Engineer: The target is an outer membrane protein beta-barrel domain-containing protein from Gallaecimonas: MNCKTPVAMALFCLAASQASATTFLTEAGASISRERIDPGSPGLEPYNESTEITPHLMAGAYRTAGQGLLGVALDLDRSNGSTLLGLRALDYRYPLWNNLEVHGFLGGARLDDTRPAYGYYYGFGASYRLPSKSWSIGLDFRGADKMARDKEPGEPTGRQDIYFDVYSLTLSIQKRF

The starting design is a 64-residue minibinder: QSFEEAAVEVLRAFADAFLEELEGGGDDEDDEEDHKIALAILYIIMSFVSPEAAEEFLREVERR

Modelled complex:
């Protein structure tokens, strides 16, 4: 028995109810990212981890809304050895020019550090549609902000929470269905 | 580690699917330039993720 079964059924029902207008998008790429940590402790300033290049994966489902597409997506990334999961709760894609699409999204993110840290997720970018029309190349900026968890025993005292920010620039290839 | 391996497999699948579509379509000379750019970008992405996968992809492109 899985507590995610109702969520999976809801997503399936939503997709089924919109089958004639739904566009699915999958994406794979490479991200340049940097994690910023705020210990929340007196005398300890926020600091940055080293810049990393890691793989990026995404899948999303969209429907026509005005002249563009509105949908949701799930992103999977790595940051400083931890898994970063991003939910684009609202992602709008707009055809700006010939073969050029721009987009922006908002949502929530989870960083699986020693225990989960939750925060805000946002981004914007552009995609260039290839002649085949189902393939695109993307360039995106994304931020996972203020991902918070409680401090572990032995971590510096101060505020109860420690915060993480992760900023990424992603180059990708995308397939639409 | 497991994630990295899965990402490489997805990239390989994307590459294979894209190359198959290029073989099935040869409609327009203007498309050829865009396809070359896409192949270059795919190679760049693979190079950052797995140099071994990038070399395999390049050999496959040259074989075709």

How does it sit?

Analyst: Two helices lie across the target's strands. On the first, binder F3 covers target P55, L57 and L76 through R78, while binder F14, F18 and E21 gather around target W135. On the second, binder I41, L42 and I45 meet a hydrophobic patch that includes target I137, L171 and I173. All structures and outcomes here are computed predictions, untested by experiment.

Engineer: In which direction do F14→R and H35→M push binding?

Analyst: Sharply downward, the prediction says. Binder F14 rests against target T26, E27, A28, W135 and I173, whereas binder H35 only grazes target P131. The candidate has no reliable placement. Burying a charge in the ring's place is a plausible cause, though the two mutations aren't separated.

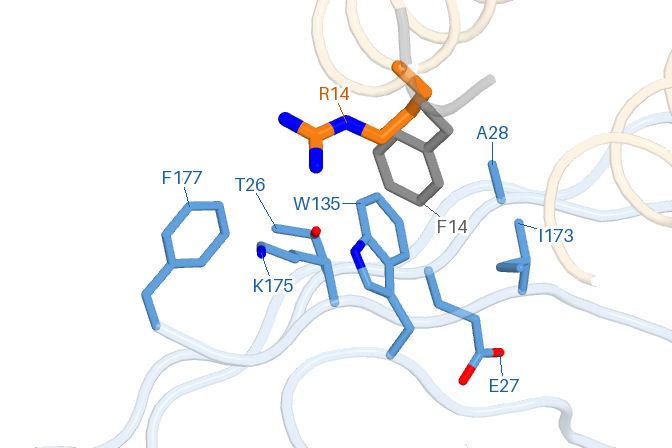
F14→R near target T26, W135 and I173, with the old side chain gray, the new one orange and target residues blue. Dashes in these pictures mark polar contacts in a single prediction; some don't hold up in repeat predictions, and the text doesn't count them.

Engineer: Does F14→Y with I41→F favour binding or disfavour it?

Analyst: Disfavours it, as modelled. Binder Y14 adds hydrogen bonds to target T26 and the backbone of T26 and E27. Binder F41 touches target I137 and L171, just as isoleucine does. These contacts don't explain the decline, although the bulkier ring at 41 may fit less comfortably.

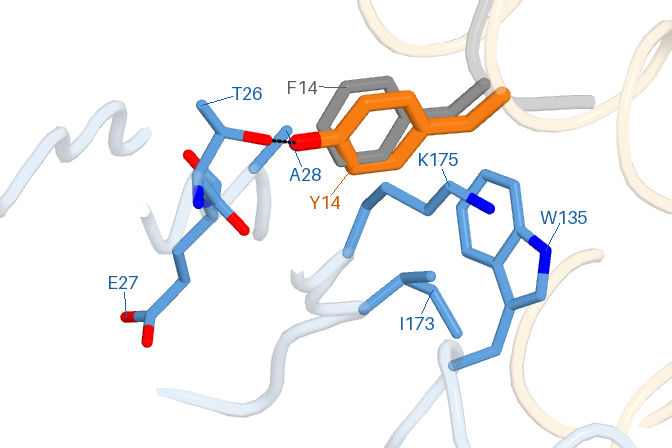
F14→Y beside target T26, E27, A28 and W135.

Engineer: Estimate whether E21→V improves, impairs or maintains binding.

Analyst: It likely impairs predicted binding. Binder E21 hydrogen-bonds to target W135 and forms a salt bridge with target K175. Valine can do neither and finds no lasting contact. The binder also sits differently, suggesting that the acid helps position the first helix.

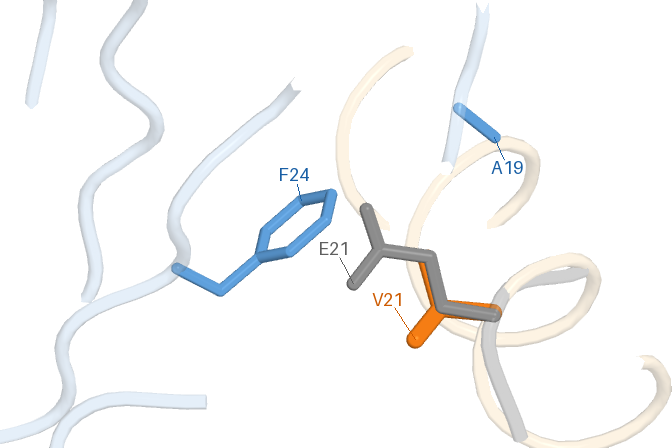
E21→V near target A19 and F24, with the old binder overlaid on the new pose.

Engineer: I'd welcome your opinion on whether D31→W pushes affinity up or down.

Analyst: Neither direction, by the prediction, so the parent sequence, our best so far, is still the starting design. Binder D31, on the second helix, touches the target's loop at P131. Tryptophan holds no consistent contact, so that touch appears dispensable.

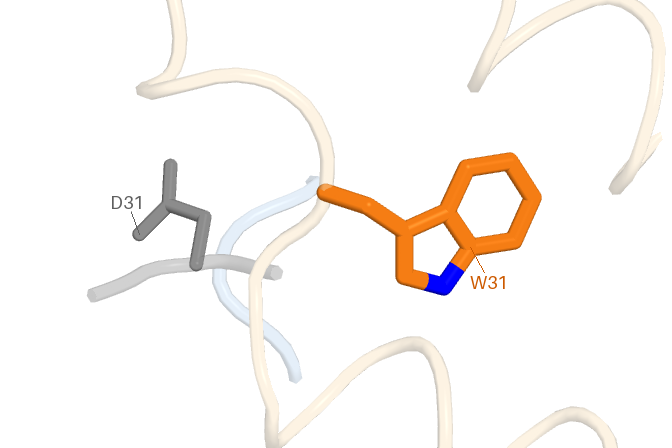
D31→W, with the old binder overlaid on the new pose and no target residue close enough to draw.

Engineer: Which way do F14→Q and I45→H move binding?

Analyst: Far downward in the model. Binder F14 gives up its ring beside target W135 and I173, and binder I45 its hydrocarbon chain against target G29, L171 and S172. No convincing pose emerges, perhaps because both helices now present polar groups where nonpolar ones fit.

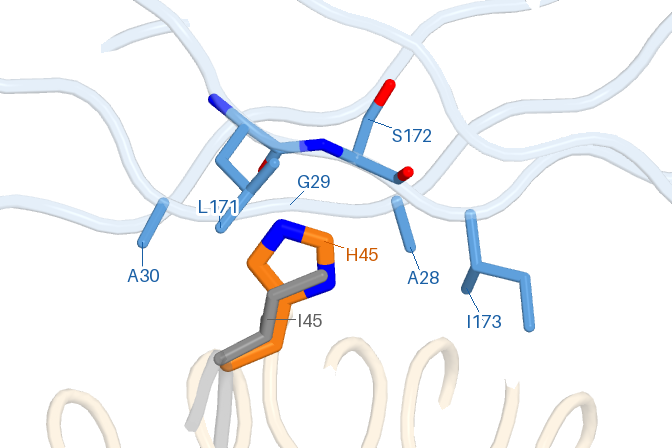
I45→H near target G29, L171 and S172, with the candidate overlaid on the earlier pose.

Engineer: Is A38→G favourable for binding or unfavourable?

Analyst: Unfavourable, as computed. Binder A38 nestles against target L130; with glycine, the binder shifts and this position merely brushes target T26 and F177. Losing the methyl group may both remove packing and loosen the second helix.

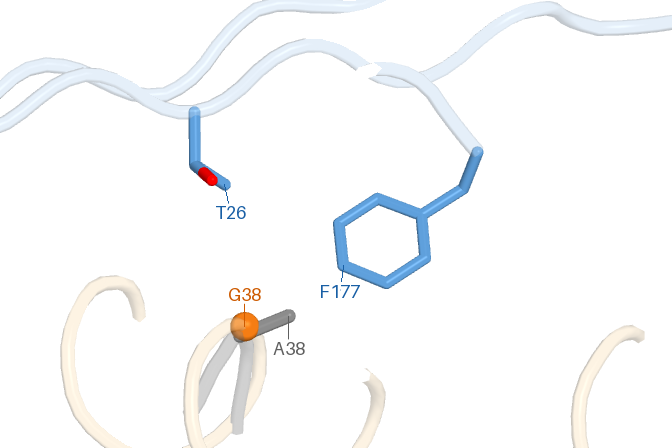
A38→G near target T26 and F177, with the old binder overlaid on the new pose.

Engineer: Would you expect E4→K with L42→I to improve, impair or maintain binding?

Analyst: It's expected to impair it severely. Binder E4 forms a salt bridge with target R78, and binder L42 leans on target I173; the candidate has no dependable pose. Lysine could repel the arginine, and isoleucine's branching could disturb packing, but neither can be singled out.

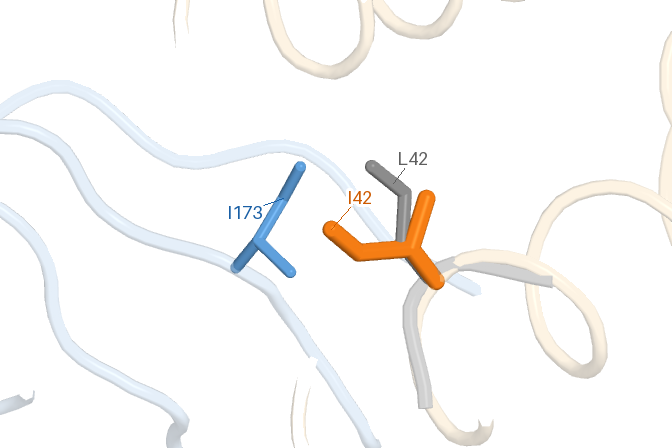
L42→I beside target I173.

Engineer: In your view, do F3→M and I41→T send affinity up or down?

Analyst: Predicted affinity goes a long way down. Binder F3 spans the target patch around P55, L57 and L76, while binder I41 meets target I137 and L171. With a flexible chain and a smaller, polar one in their places, the docking becomes uncertain, possibly because two hydrophobic contacts weaken together.

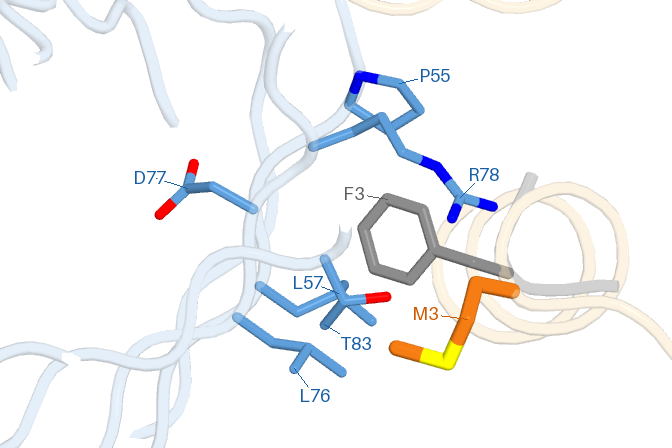
F3→M near target P55, L57 and L76, with the candidate overlaid on the earlier pose.

Engineer: In which direction does E21→D push binding?

Analyst: Nowhere; predicted binding stays about level, and the parent sequence keeps glutamate. Though shorter, aspartate preserves the hydrogen bond to target W135 and the salt bridge with target K175. Given the valine result, the carboxylate seems to matter more than its reach.

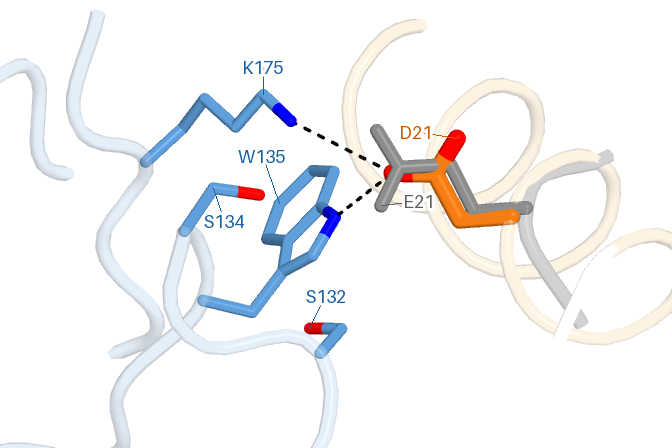
E21→D beside target W135 and K175.

Engineer: Do F14→Y and F18→M favour binding or disfavour it?

Analyst: They favour it in the prediction, and both enter the parent sequence. Binder Y14 retains ring contacts with target W135 and I173 and adds hydrogen bonds to target T26 and the backbone of T26 and E27. Binder M18 keeps phenylalanine's contact with target W135 but leaves target L130. Since tyrosine also appears in a losing pair, its companion mutation seems to matter.

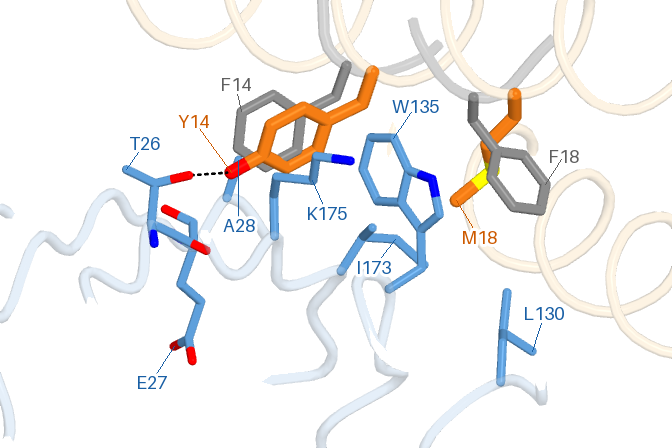
F14→Y and F18→M among target T26, E27, L130 and W135.

Engineer: Estimate whether E21→F with D34→I improves, impairs or maintains binding.

Analyst: It likely impairs modelled binding greatly. In the parent sequence, binder E21 hydrogen-bonds to target W135, and binder D34 lies against target L130 and P131. The candidate can't be placed with confidence. This edge of the interface may need polar groups, though either mutation could be responsible.

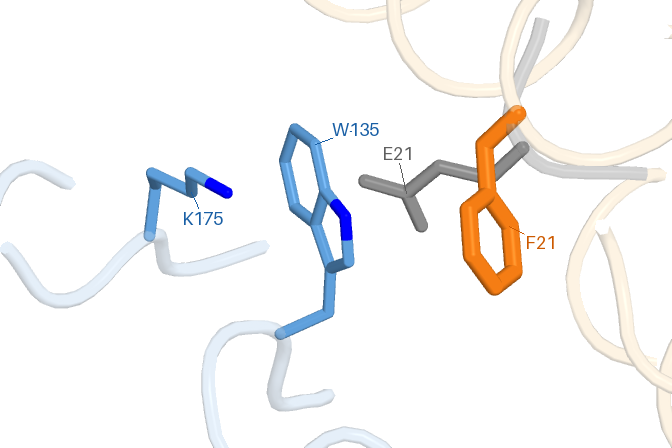
E21→F near target W135 and K175, with the candidate overlaid on the earlier pose.

Engineer: What's your opinion of F48→L: affinity up or down?

Analyst: Up, as computed, and the parent sequence takes it. Binder F48 touches only target I53, whereas leucine reaches both A30 and I53 on the target's strands. A smaller, branched hydrophobic chain may settle there more easily than a flat ring.

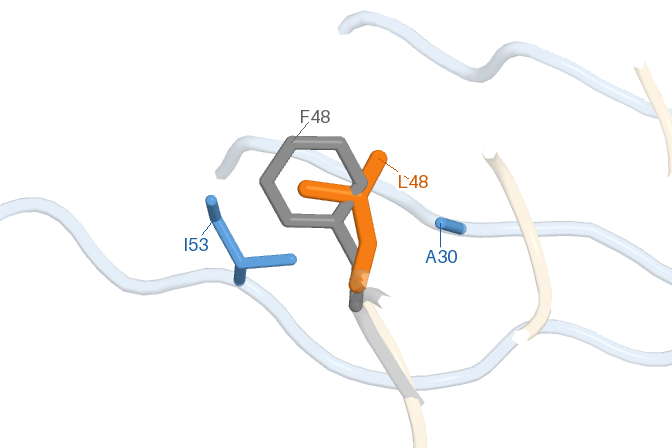
F48→L beside target A30 and I53.

Engineer: Where do E4→L and L42→W push binding?

Analyst: Downward, in the model. Binder position 4 loses its salt bridge with target R78 and now only skims target P55. At binder position 42, tryptophan scarcely meets target I173, which leucine contacts well. Extra bulk apparently buys no packing, but each mutation's share is unclear.

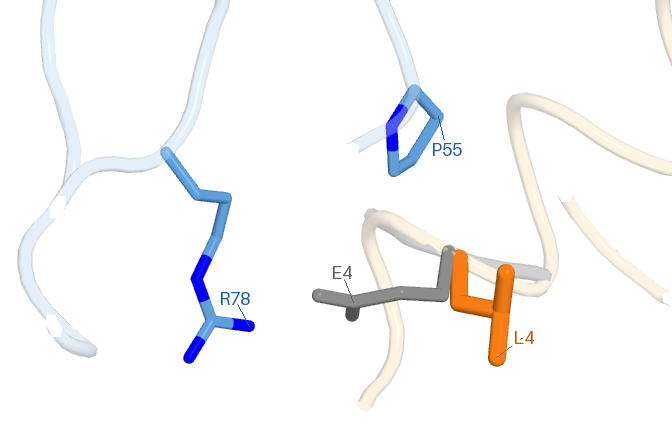
E4→L near target P55 and R78.

Engineer: Does F3→L with A7→V work for binding or against it?

Analyst: For it, by the prediction, and both join the parent sequence. Binder L3 keeps the ring's contacts except target H56, which binder V7 picks up alongside target P55 and L57. Elsewhere, binder L11, H35 and I45 gain target I173, L130 and A30 respectively, while some first-helix contacts lapse. Shrinking one residue and enlarging its neighbour may seat the helices better.

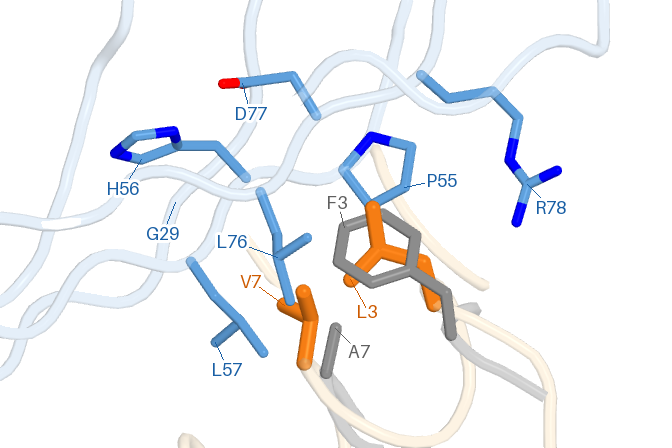
F3→L and A7→V against target P55, H56, L57 and L76.

Engineer: Should E4→A improve, impair or maintain binding?

Analyst: It likely maintains predicted binding, and the parent sequence is unchanged. Binder E4 already lacks its salt bridge to target R78 here, and alanine preserves the contact with target P55, so the charge seems unnecessary in this setting.

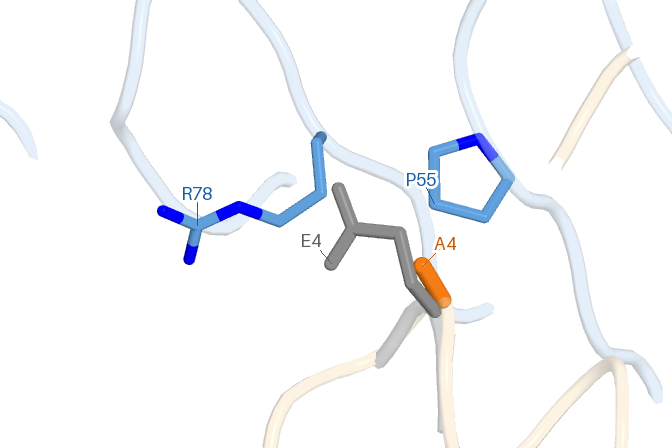
E4→A near target P55 and R78.

Engineer: I'd welcome your view on whether M18→Y moves affinity up or down.

Analyst: Steeply down, as modelled. Tyrosine keeps methionine's contact with target W135 and adds target L130. Other contacts appear too, but binder L11, H35 and I45 lose their newly gained partners. The rigid ring may nudge the helices out of their fit.

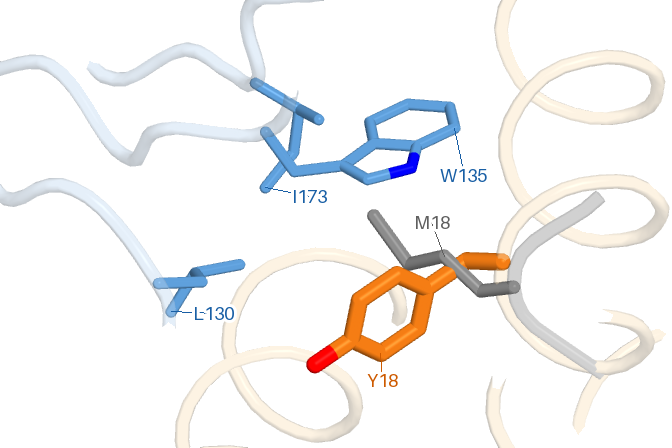
M18→Y among target L130, W135 and I173.

Engineer: In which direction does M18→F push binding?

Analyst: Strongly downward in the prediction, although it restores the starting residue. Either side chain touches target W135, yet binder L11, H35 and I45 lose the same contacts as with tyrosine. That suggests the ring itself is the difficulty, and that flexible methionine suits this parent sequence.

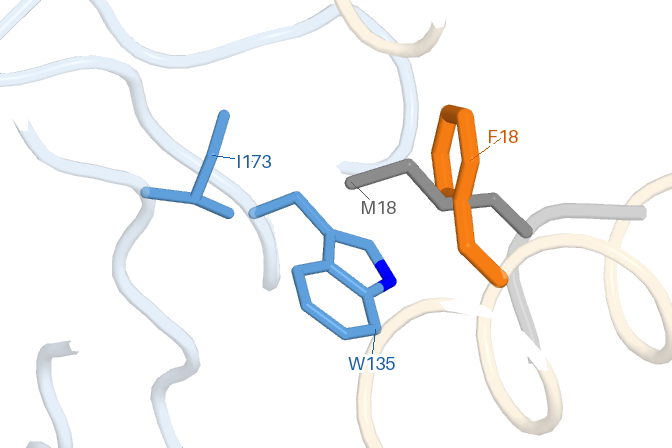
M18→F beside target W135 and I173.

Engineer: Does A17→E with M18→F favour binding or disfavour it?

Analyst: Heavily disfavours it, as computed. Both binder positions still touch target W135, and binder E17 adds a salt bridge with target K175. However, binder H35, I45 and V49 lose target L130, I173 and A30 respectively. The new charge pair apparently cannot offset the ring at 18.

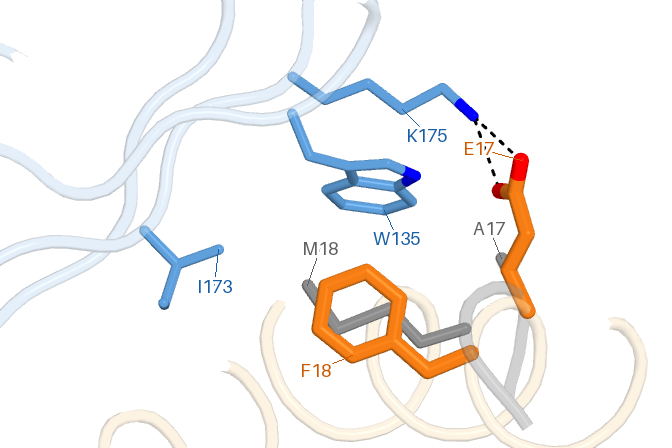
A17→E and M18→F near target W135, I173 and K175.

Engineer: Which design comes out best overall?

Analyst: The one carrying F3→L, A7→V, F14→Y, F18→M and F48→L, with a confidently modelled interface and far better predicted binding than the start: QSLEEAVVEVLRAYADAMLEELEGGGDDEDDEEDHKIALAILYIIMSLVSPEAAEEFLREVERR

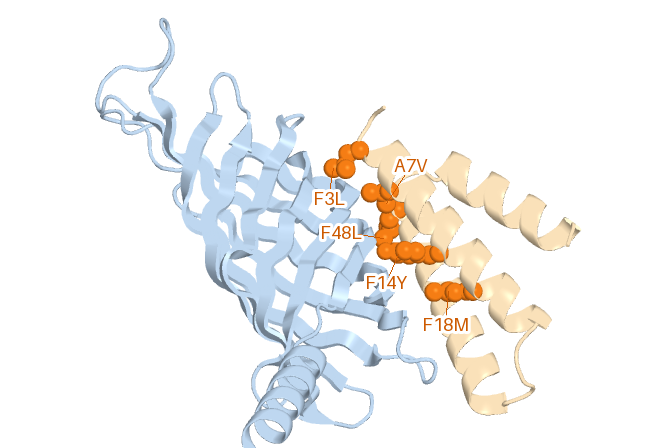
The whole final complex, with the target pale blue, the binder pale orange and side chains that differ from the start as orange spheres.

Engineer: So what does this target want from a binder?

Analyst: The predictions favour medium-sized aliphatic side chains over its strands: binder L3 and V7, as a pair, on target P55 and L57; binder I41, L42 and I45 around target L171 and I173; and binder L48 at target A30. Around target W135, they favour a binder with a hydrogen-bonding aromatic at 14, flexible methionine at 18 and an acid at 21. Near the target's loop, they support keeping binder A38 and, less certainly, binder D34, which hydrogen-bonds to target Y128.

Binder position 31 tolerates tryptophan, and position 4 alanine. Avoid rings at 18 in the final design, valine at 21 and glycine at 38. Charged or strongly polar replacements at 14, 41 and 45, and bulky rings at 41 and 42, also look unfavourable, though that evidence comes only from paired mutations.